# Study Guide: A Small Helical Binder for a DUF2203 Family Protein

Target sequence: MSKKYFTVEEANRLLPEIIPILRRLMRLHRSISTIAPREVKRLARSRAQNGGSAQGNRYLHDYRQFRSWLLRLQEMGVLLKDVEQGLIDFPHLREGREVYLCWQLGEKGITYWHEIHAGYAGRQPL
Starting binder sequence: SLAEELRELAKEAFRDFKIAKEKGDDSFKFFLPHLAVAFSILYKDDGSNDEFTKLVKEFLKEL

Backbone model:
């Protein structure tokens, strides 16, 4: 898969599509995180059950939905950095060098960037 | 069955994590709590752990 680099304008144009995807990811992540991993294991290994657990079926459904939406975001070339805070990065070329455009859910548009290793804490105004 | 679907989910989760990590995309790290479940679901008490062993070896190479 070829690497996609975004201009600020391109990234801003994607935000209306990204926002609902990101909100779904946040909700689904919360749902699948409320079931303990050992409980998933117990449901998977139950010999007395034929697999009709509502909790297990909801876990499967939510996980597959989360995976599907995360793959959609990945296809767009957008990097999810913090699902609980709604933080994403866009690969961007700044003066010939790779950096990340940085955006968090609730912000109006793309107004920050940071070095690849700096993260949110190192974000700088465009 | 639910057990079979959860086993396939475990294999998918491990592969998703590996593929994303190879691309420098660590967004699939949000599945890390479920990777422990994935390994335990793939482990078989009857000695037929070839798939488990293969996935564990591949995972360790990525760490």
């Amino acid at each position: 898969m070829s690497k996609k680099y975004f201009t600020v304008e391109e990234a801003n144009r994607l935000l209306p599509e990204i926002i609902p995807i990101l909100r779904r990811l946040m909700r689904l992540h919360r749902s699948i995180s409320t079931i303990a991993p050992r409980e998933v294991k117990r449901l998977a290994r139950s010999r007395a059950q034929n697999g009709g657990s509502a909790q297990g079926n909801r876990y499967l459904h939510d996980y597959r939905q989360f995976r599907s939406w995360l793959l959609r975001l990945q296809e767009m070339g957008v990097l999810l950095k913090d699902v609980e805070q709604g933080l994403i990065d866009f690969p961007h070329l700044r003066e010939g060098r790779e950096v990340y455009l940085c955006w968090q859910l609730g912000e109006k548009g793309i107004t920050y960037w940071h070095e690849i290793h700096a993260g949110y804490a190192g974000r700088q105004p465009l | 069955s639910l057990a079979e679907e959860l086993r396939e989910l475990a294999k998918e989760a491990f592969r998703d994590f590996k593929i994303a990590k190879e691309k420098g995309d660590d967004s699939f790290k949000f599945f890390l709590p479920h990777l422990a479940v994935a390994f335990s679901i793939l482990y078989k008490d009857d000695g037929s752990n070839d798939e488990f062993t293969k996935l564990v070896k591949e995972f360790l190479k990525e760490l």

The target is a DUF2203 family protein from the Nitrospinae/Tectomicrobia group, and the sequence may be only one domain of it. Every structure and outcome below is computed by a structure prediction model; no experiment has tested any of them.

The binder is a 63-residue miniprotein that lies mainly against the target's helices. From its first helix, Leu2, Leu6 and Leu9 reach a greasy patch that includes the target's Leu43, Tyr59, Leu60 and Tyr63. Beside that patch the target is positively charged: the binder's Glu5 forms a salt bridge with the target's Arg64, and its Asp16 forms one with the target's Arg67. From the second helix, Phe30 reaches the target's strand residues Leu80 to Asp82, Phe31 sits on the target's Tyr63 and Leu70, and His34 meets the target's Tyr59. Each design below is compared with the running best, which at first is the starting binder.

## Tyrosine in place of Glu5, isoleucine in place of Phe28

What happens when helix 1 receives tyrosine in place of Glu5 and helix 2 receives isoleucine in place of Phe28?

Prediction: this design is predicted to bind far worse, so the running best stays. Glu5 rests on the target's Leu60 and pairs with its Arg64, while Phe28 has no lasting contact with the target. The model gives no trustworthy placement for the variant. Tyrosine carries no negative charge to offer Arg64, which may be part of the loss, but the two mutations cannot be separated.

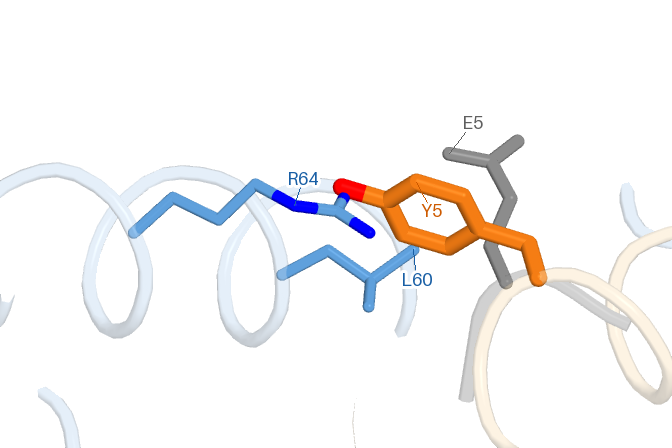
Tyrosine in place of Glu5, laid onto the earlier design's pose, with the old side chain gray, the new one orange, and the target's Leu60 and Arg64 blue. The close-ups each come from a single predicted structure, whose polar contacts are dashed; some don't hold up in repeat predictions, and the text doesn't count them.

## Tyrosine in place of Leu9, alanine in place of Ser27

How does the binder fare with tyrosine in place of Leu9 on helix 1 and alanine in place of Ser27 on helix 2?

Prediction: it is expected to be a far weaker binder, and the running best is unchanged. Leu9 sits among the target's Tyr59, Leu60 and Tyr63, and Ser27 lies against its Leu70. No reliable pose emerges for the new pair. Tyrosine is bulkier and more polar than leucine, so it may suit this greasy spot poorly, though alanine could share the blame.

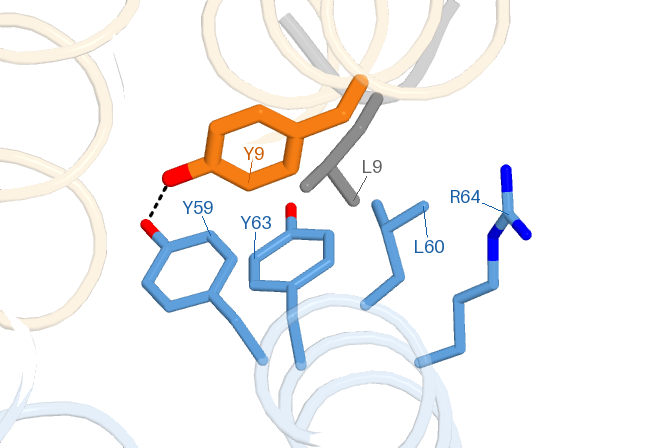
Tyrosine in place of Leu9, with the target's Tyr59, Leu60, Tyr63 and Arg64.

## Threonine in place of Phe28, asparagine in place of His34

What do two helix 2 mutations do together: threonine in place of Phe28 and asparagine in place of His34?

Prediction: together they are predicted to diminish binding by a large margin, and neither is kept. His34 both hydrogen-bonds to the target's Tyr59 and lies against it; Phe28 makes no steady contact. The model cannot place the variant with confidence. Asparagine lacks histidine's aromatic ring, which may weaken the meeting with Tyr59, but the pair leaves the cause open.

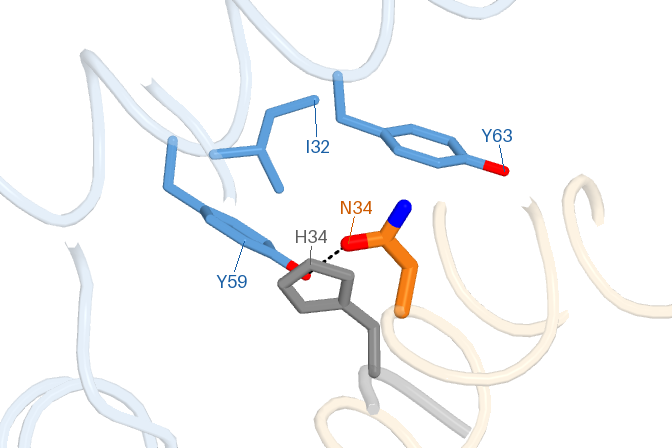
Asparagine in place of His34, near the target's Ile32, Tyr59 and Tyr63.

## Tryptophan in place of Glu5, isoleucine in place of Glu12

What if two acidic residues of helix 1 are exchanged, with tryptophan in place of Glu5 and isoleucine in place of Glu12?

Prediction: the design is predicted to bind worse, and the running best stands. Glu5 holds the salt bridge to the target's Arg64, and Glu12 makes only light contact with the target's Arg64 and Arg67. The variant's pose is too uncertain to read. Removing two negative charges beside two arginines is a likely cost, although the share owed to each mutation is unknown.

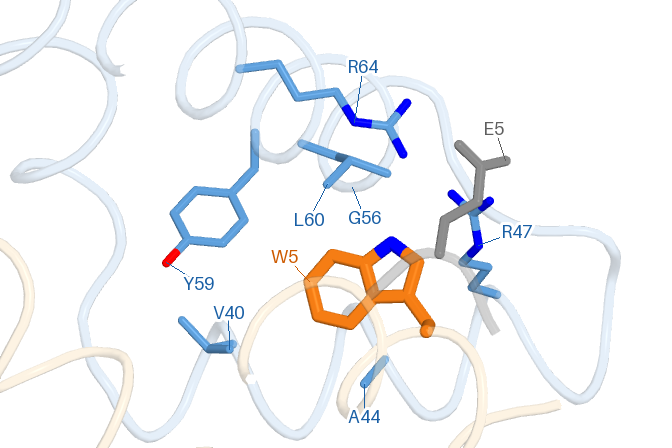
Tryptophan in place of Glu5, with the target's Val40, Ala44, Arg47, Gly56, Tyr59, Leu60 and Arg64.

## Aspartate in place of Ser40

What does aspartate in place of Ser40, near the end of helix 2, do on its own?

Prediction: binding is expected to stay about the same, so the mutation is not carried forward. Ser40 touches the target's Lys41, and its backbone hydrogen-bonds to the target's Arg45. Asp40 keeps no steady contact, and two other hydrogen bonds go: His34 to Tyr59 and the backbone of Tyr43 to Arg45. In return, the binder's Leu35 gains the target's Tyr63, while Val37 and Ile41 gain its Lys41. These gains may roughly offset the losses.

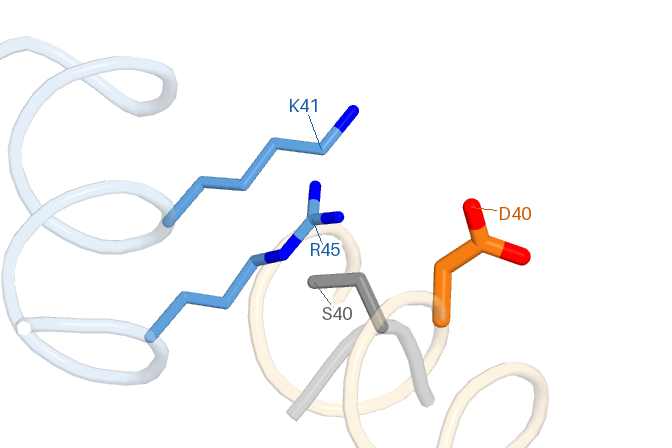
Aspartate in place of Ser40, with the target's Lys41 and Arg45.

## Methionine in place of Ser27

Does a longer, greasier side chain matter here, with methionine in place of Ser27 at the start of helix 2?

Prediction: almost no change in binding is predicted, and the running best remains. Ser27 lies against the target's Leu70; Met27 keeps that contact and adds the target's Gln74. The extra reach probably adds little because much of the new contact is with a polar residue.

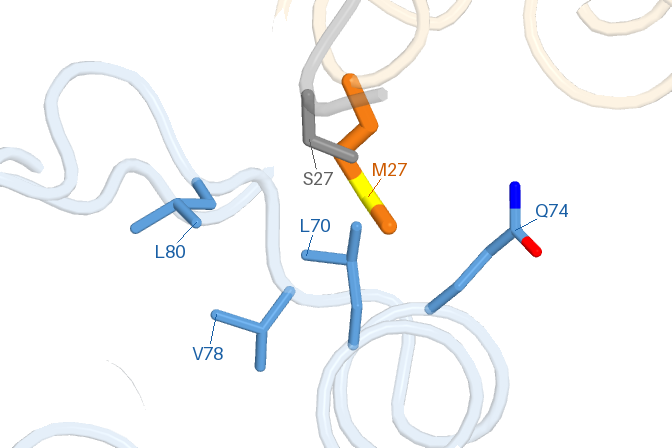
Methionine in place of Ser27, with the target's Leu70, Gln74, Val78 and Leu80.

## Tyrosine in place of Phe28

What changes with tyrosine in place of Phe28, one aromatic residue for another on helix 2?

Prediction: the design is expected to bind about as well as before, and the mutation is not adopted. Neither Phe28 nor Tyr28 holds a steady contact with the target. Elsewhere, the binder's Asp25 loses its hydrogen bond to the target's Gln74. Tyrosine keeps the aromatic ring and adds only a hydroxyl group, which may be why so little changes.

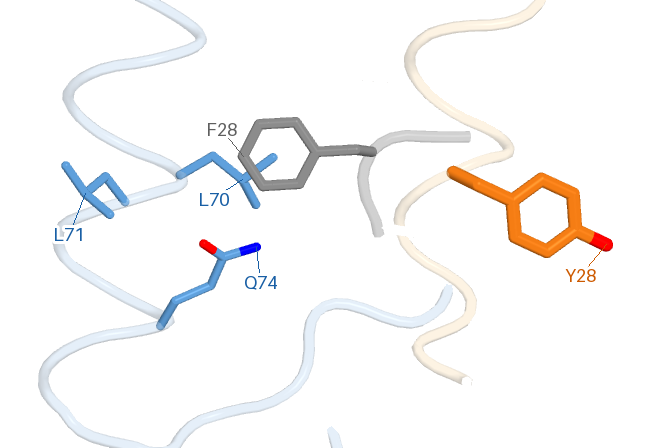
Tyrosine in place of Phe28, near the target's Leu70, Leu71 and Gln74.

## Tyrosine in place of Leu9, methionine in place of Val37

How does tyrosine in place of Leu9 behave when its partner is methionine in place of Val37 on helix 2?

Prediction: this pair is predicted to bind worse, leaving the running best in place. Leu9 covers the target's Tyr59, Leu60 and Tyr63, while Val37 sits on its Pro37 and Val40. The model offers no dependable view of the replacements. As before, tyrosine's added bulk and polarity may fit poorly among these residues, but methionine's part is not isolated.

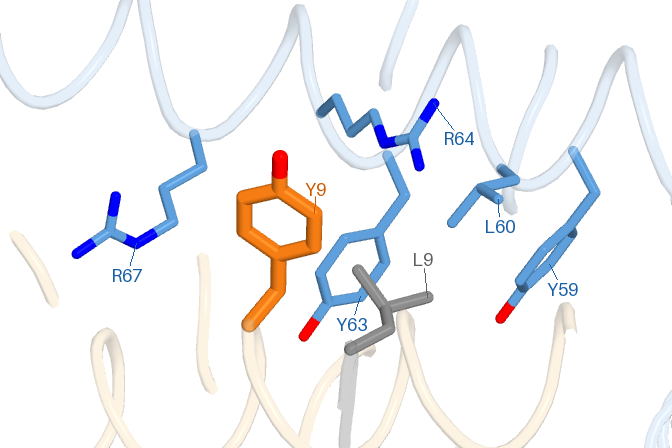
Tyrosine in place of Leu9, with the target's Tyr59, Leu60, Tyr63, Arg64 and Arg67.

## Lysine in place of Leu6

What follows from a charged residue in the middle of helix 1's contact face, lysine in place of Leu6?

Prediction: it is expected to be a far weaker binder, and Leu6 is retained. This leucine touches five target residues: Val40, Leu43, Ala44, Tyr59 and Leu60. With lysine, the model no longer finds a convincing pose. The likely reason is that a positive charge is costly to bury in a mostly greasy pocket, and here the mutation stands alone.

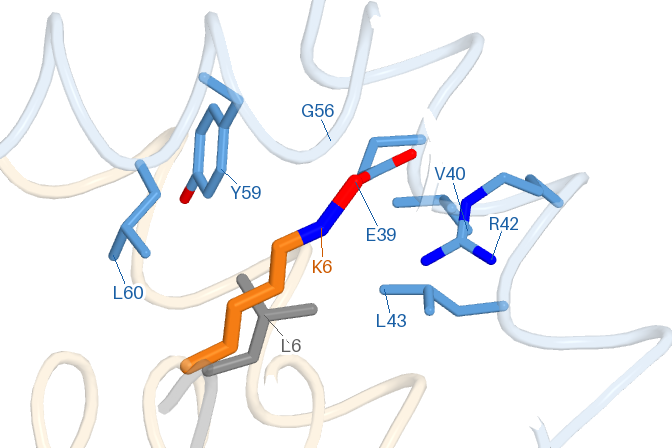
Lysine in place of Leu6, with the target's Glu39, Val40, Arg42, Leu43, Gly56, Tyr59 and Leu60.

## Phenylalanine in place of Leu2

What does phenylalanine in place of Leu2, near the start of helix 1, do to the interface?

Prediction: the design is predicted to bind far better and becomes the running best. Leu2 touches the target's Leu43, Gly56 and Leu60; Phe2 keeps all three and adds Val40, Ala44 and Tyr59. Its larger aromatic side chain probably covers more of the greasy patch. Contacts shift elsewhere too: the side chain of Ser27 now hydrogen-bonds to the backbone of the target's Leu80, and His34 reaches its Ser33, while Asp25 gives up its hydrogen bond to Gln74.

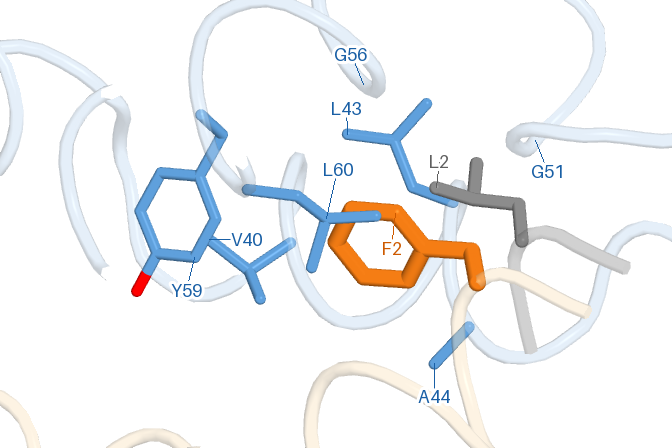
Phenylalanine in place of Leu2, with the target's Val40, Leu43, Ala44, Gly51, Gly56, Tyr59 and Leu60.

## Alanine in place of Asp25, glutamate in place of Ile41

Starting from the binder with Phe2, what do alanine in place of Asp25 in the loop and glutamate in place of Ile41 on helix 2 do?

Prediction: they are predicted to diminish binding greatly, and the Phe2 design stays the running best. Asp25 rests on the target's Leu79, which Ala25 only grazes. Ile41 touches the target's Val40 and Lys41; Glu41 keeps the lysine but loses the valine. Ser27's hydrogen bond to the backbone of Leu80 also goes. Glutamate is a poor match for greasy Val40, a possible factor in a result the two mutations share.

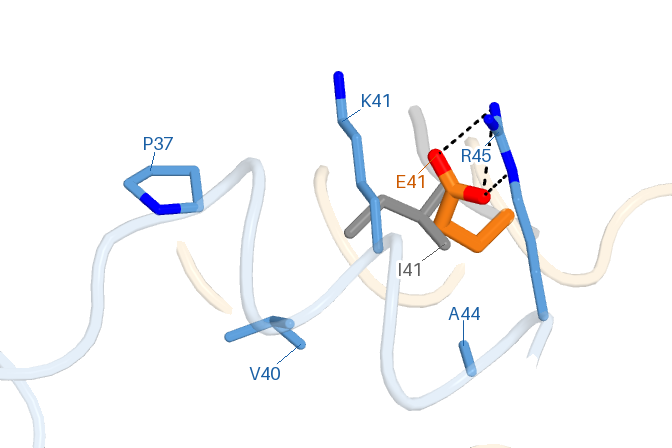
Glutamate in place of Ile41, with the target's Pro37, Val40, Lys41, Ala44 and Arg45.

## Tryptophan in place of Lys29

What happens with tryptophan in place of Lys29, at the edge of the interface on helix 2?

Prediction: the design is expected to be a far weaker binder, so the mutation is dropped. Lys29 has only a faint contact with the target's Lys81, and Trp29 has no steady one. The binder's His34 also loses its contact with the target's Ser33. Changes this small do not explain so large a drop.

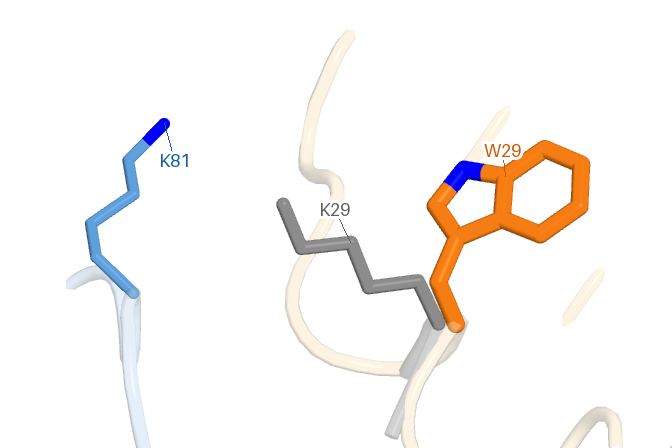
Tryptophan in place of Lys29, near the target's Lys81.

## Asparagine in place of His34, leucine in place of Ile41

How do asparagine in place of His34 and leucine in place of Ile41, both on helix 2, affect the running best?

Prediction: the pair is predicted to bind worse, and neither mutation is kept. His34 now lies against the target's His29, Ile32, Ser33 and Tyr63; Asn34 has only weak contacts with Ile32, Ser33, Tyr59 and Tyr63. Leu41 holds the target's Lys41 but gives up its Val40. Losing histidine's ring may loosen this region, though leucine could contribute.

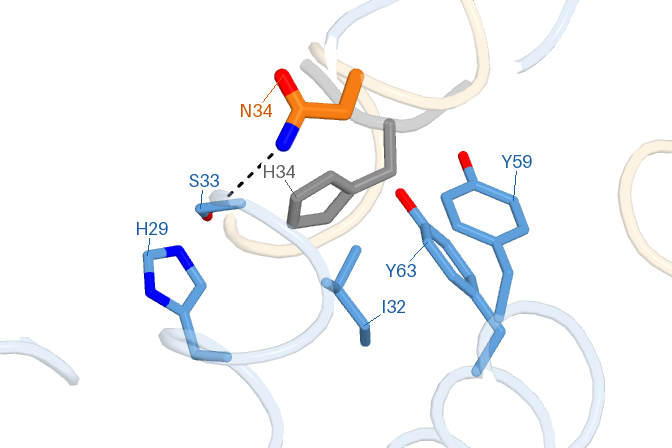
Asparagine in place of His34, with the target's His29, Ile32, Ser33, Tyr59 and Tyr63.

## Tryptophan in place of Phe30, valine in place of Ala38

What do tryptophan in place of Phe30 and valine in place of Ala38 bring to helix 2?

Prediction: together they are predicted to boost binding, and this design becomes the running best. Trp30 keeps Phe30's contacts with the target's Leu80, Lys81, Asp82 and Val83, and its side chain adds a hydrogen bond to the backbone of Lys81. Val38 settles against the target's Tyr63, which Ala38 only brushes, and His34 gains the target's Phe66. Tryptophan can both pack and hydrogen-bond, which may help, but the gain belongs to the pair.

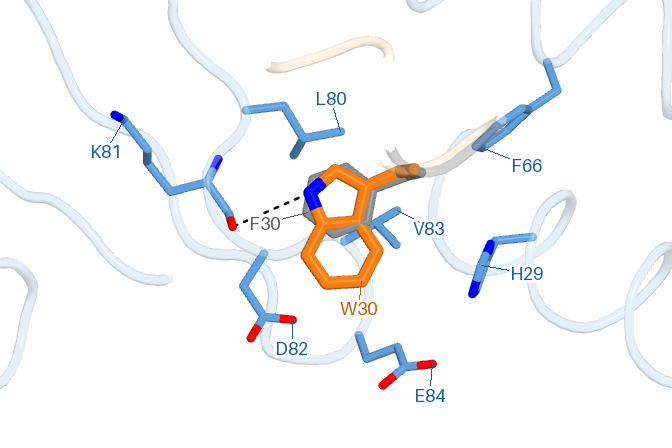
Tryptophan in place of Phe30, with the target's His29, Phe66, Leu80, Lys81, Asp82, Val83 and Glu84.

## Glutamate in place of Ala3, proline in place of Phe31

With Phe2, Trp30 and Val38 in place, what do glutamate in place of Ala3 and proline in place of Phe31 do?

Prediction: the design is predicted to bind far worse, and the running best holds. Glu3 still touches the target's Ala44, as Ala3 does. Phe31 spans the target's Tyr63, Phe66, Arg67 and Leu70, whereas Pro31 keeps only the first two. Phe2 loses the target's Leu43, and His34 its hydrogen bond to His29. Proline's smaller, non-aromatic side chain may explain the lost reach, but this pair alone cannot settle the cause.

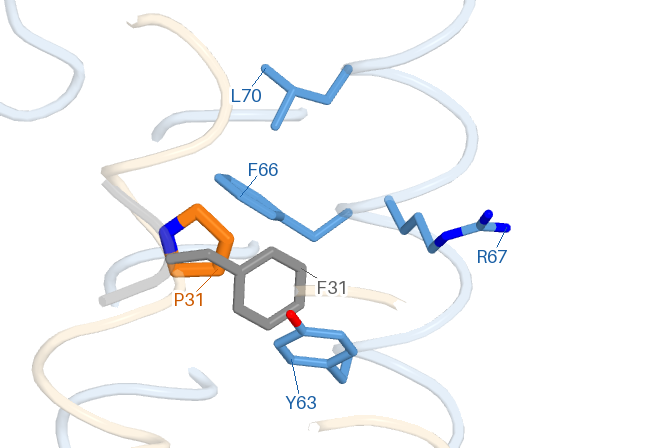
Proline in place of Phe31, with the target's Tyr63, Phe66, Arg67 and Leu70.

## Proline in place of Phe31

What does proline in place of Phe31 do alone, with Ala3 left as it is?

Prediction: it is again expected to be a far weaker binder, so Phe31 stays. Contacts with the target's Arg67 and Leu70 disappear, Leu6 loses Tyr63, and His34 loses both its hydrogen bond to His29 and its packing there. Trp30 gains a side-chain hydrogen bond to the backbone of Leu80, evidently too little to compensate. Proline also tends to disrupt helices, a probable second cost, and this mutation is harmful by itself.

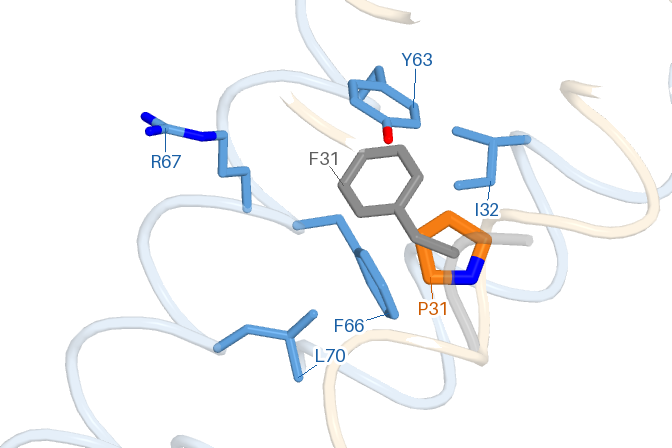
Proline in place of Phe31, with the target's Ile32, Tyr63, Phe66, Arg67 and Leu70.

## Isoleucine in place of Leu32

What does isoleucine in place of Leu32 do, at a helix 2 position away from the target?

Prediction: the design is predicted to bind worse, and Leu32 is kept. Neither residue has a steady contact with the target, so the interface does not explain the result. An effect on the binder's own packing is possible, but the contacts cannot show it.

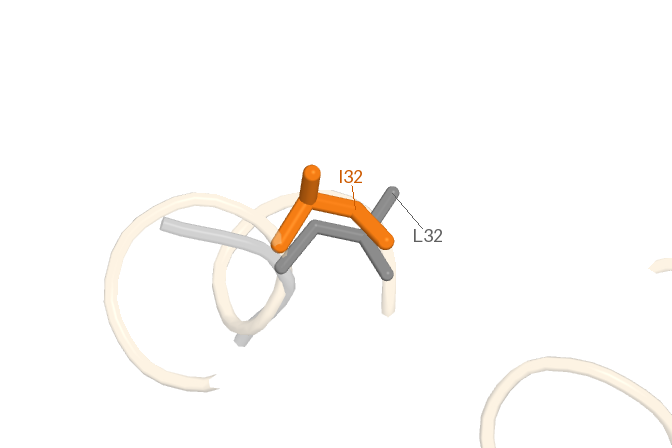
Isoleucine in place of Leu32, with no target residue close enough to be drawn.

## The final design

The overall best is the design with phenylalanine in place of Leu2, tryptophan in place of Phe30 and valine in place of Ala38. It is predicted to bind far better than the starting binder.

Final binder sequence: SFAEELRELAKEAFRDFKIAKEKGDDSFKWFLPHLAVVFSILYKDDGSNDEFTKLVKEFLKEL

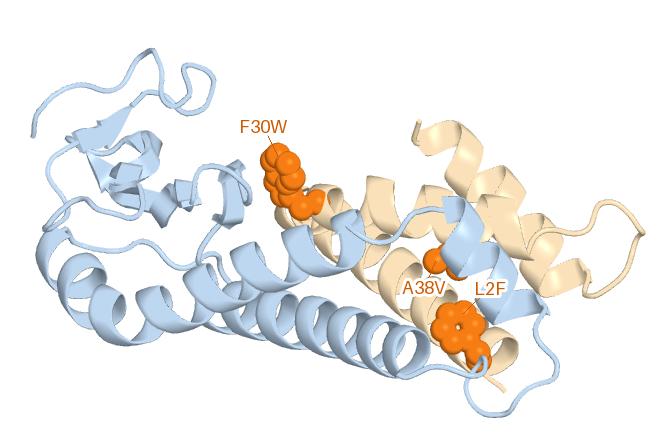
The whole final complex, with the target pale blue, the binder pale orange, and the side chains that differ from the start shown as orange spheres.

## What this target wants from a binder

The predictions favor a greasy first helix. Position 2 gains from a large aromatic side chain, and position 6 needs a greasy one, since lysine there is costly by itself. Leucine looks best kept at position 9: tyrosine does worse in both pairings, though never tested alone. Near the target's Arg64 and Arg67, acidic residues at positions 5, 12 and 16 supply matching charge. Replacing Glu5 goes badly twice, but always alongside another mutation.

On the second helix, position 31 calls for phenylalanine, and proline should be avoided. Tryptophan at 30 and valine at 38 are favored as a pair, with their separate shares unknown. Histidine at 34 and isoleucine at 41 seem worth keeping, though the evidence comes only from paired mutations. Positions 27, 28 and 40 each accept at least one single change with little effect: methionine, tyrosine and aspartate, respectively.

Finally, contact with the target is not the whole story. Tryptophan at 29 and isoleucine at 32 are both predicted to hurt, for reasons the contacts do not reveal, so residues at the edge of the interface or beyond it also deserve caution.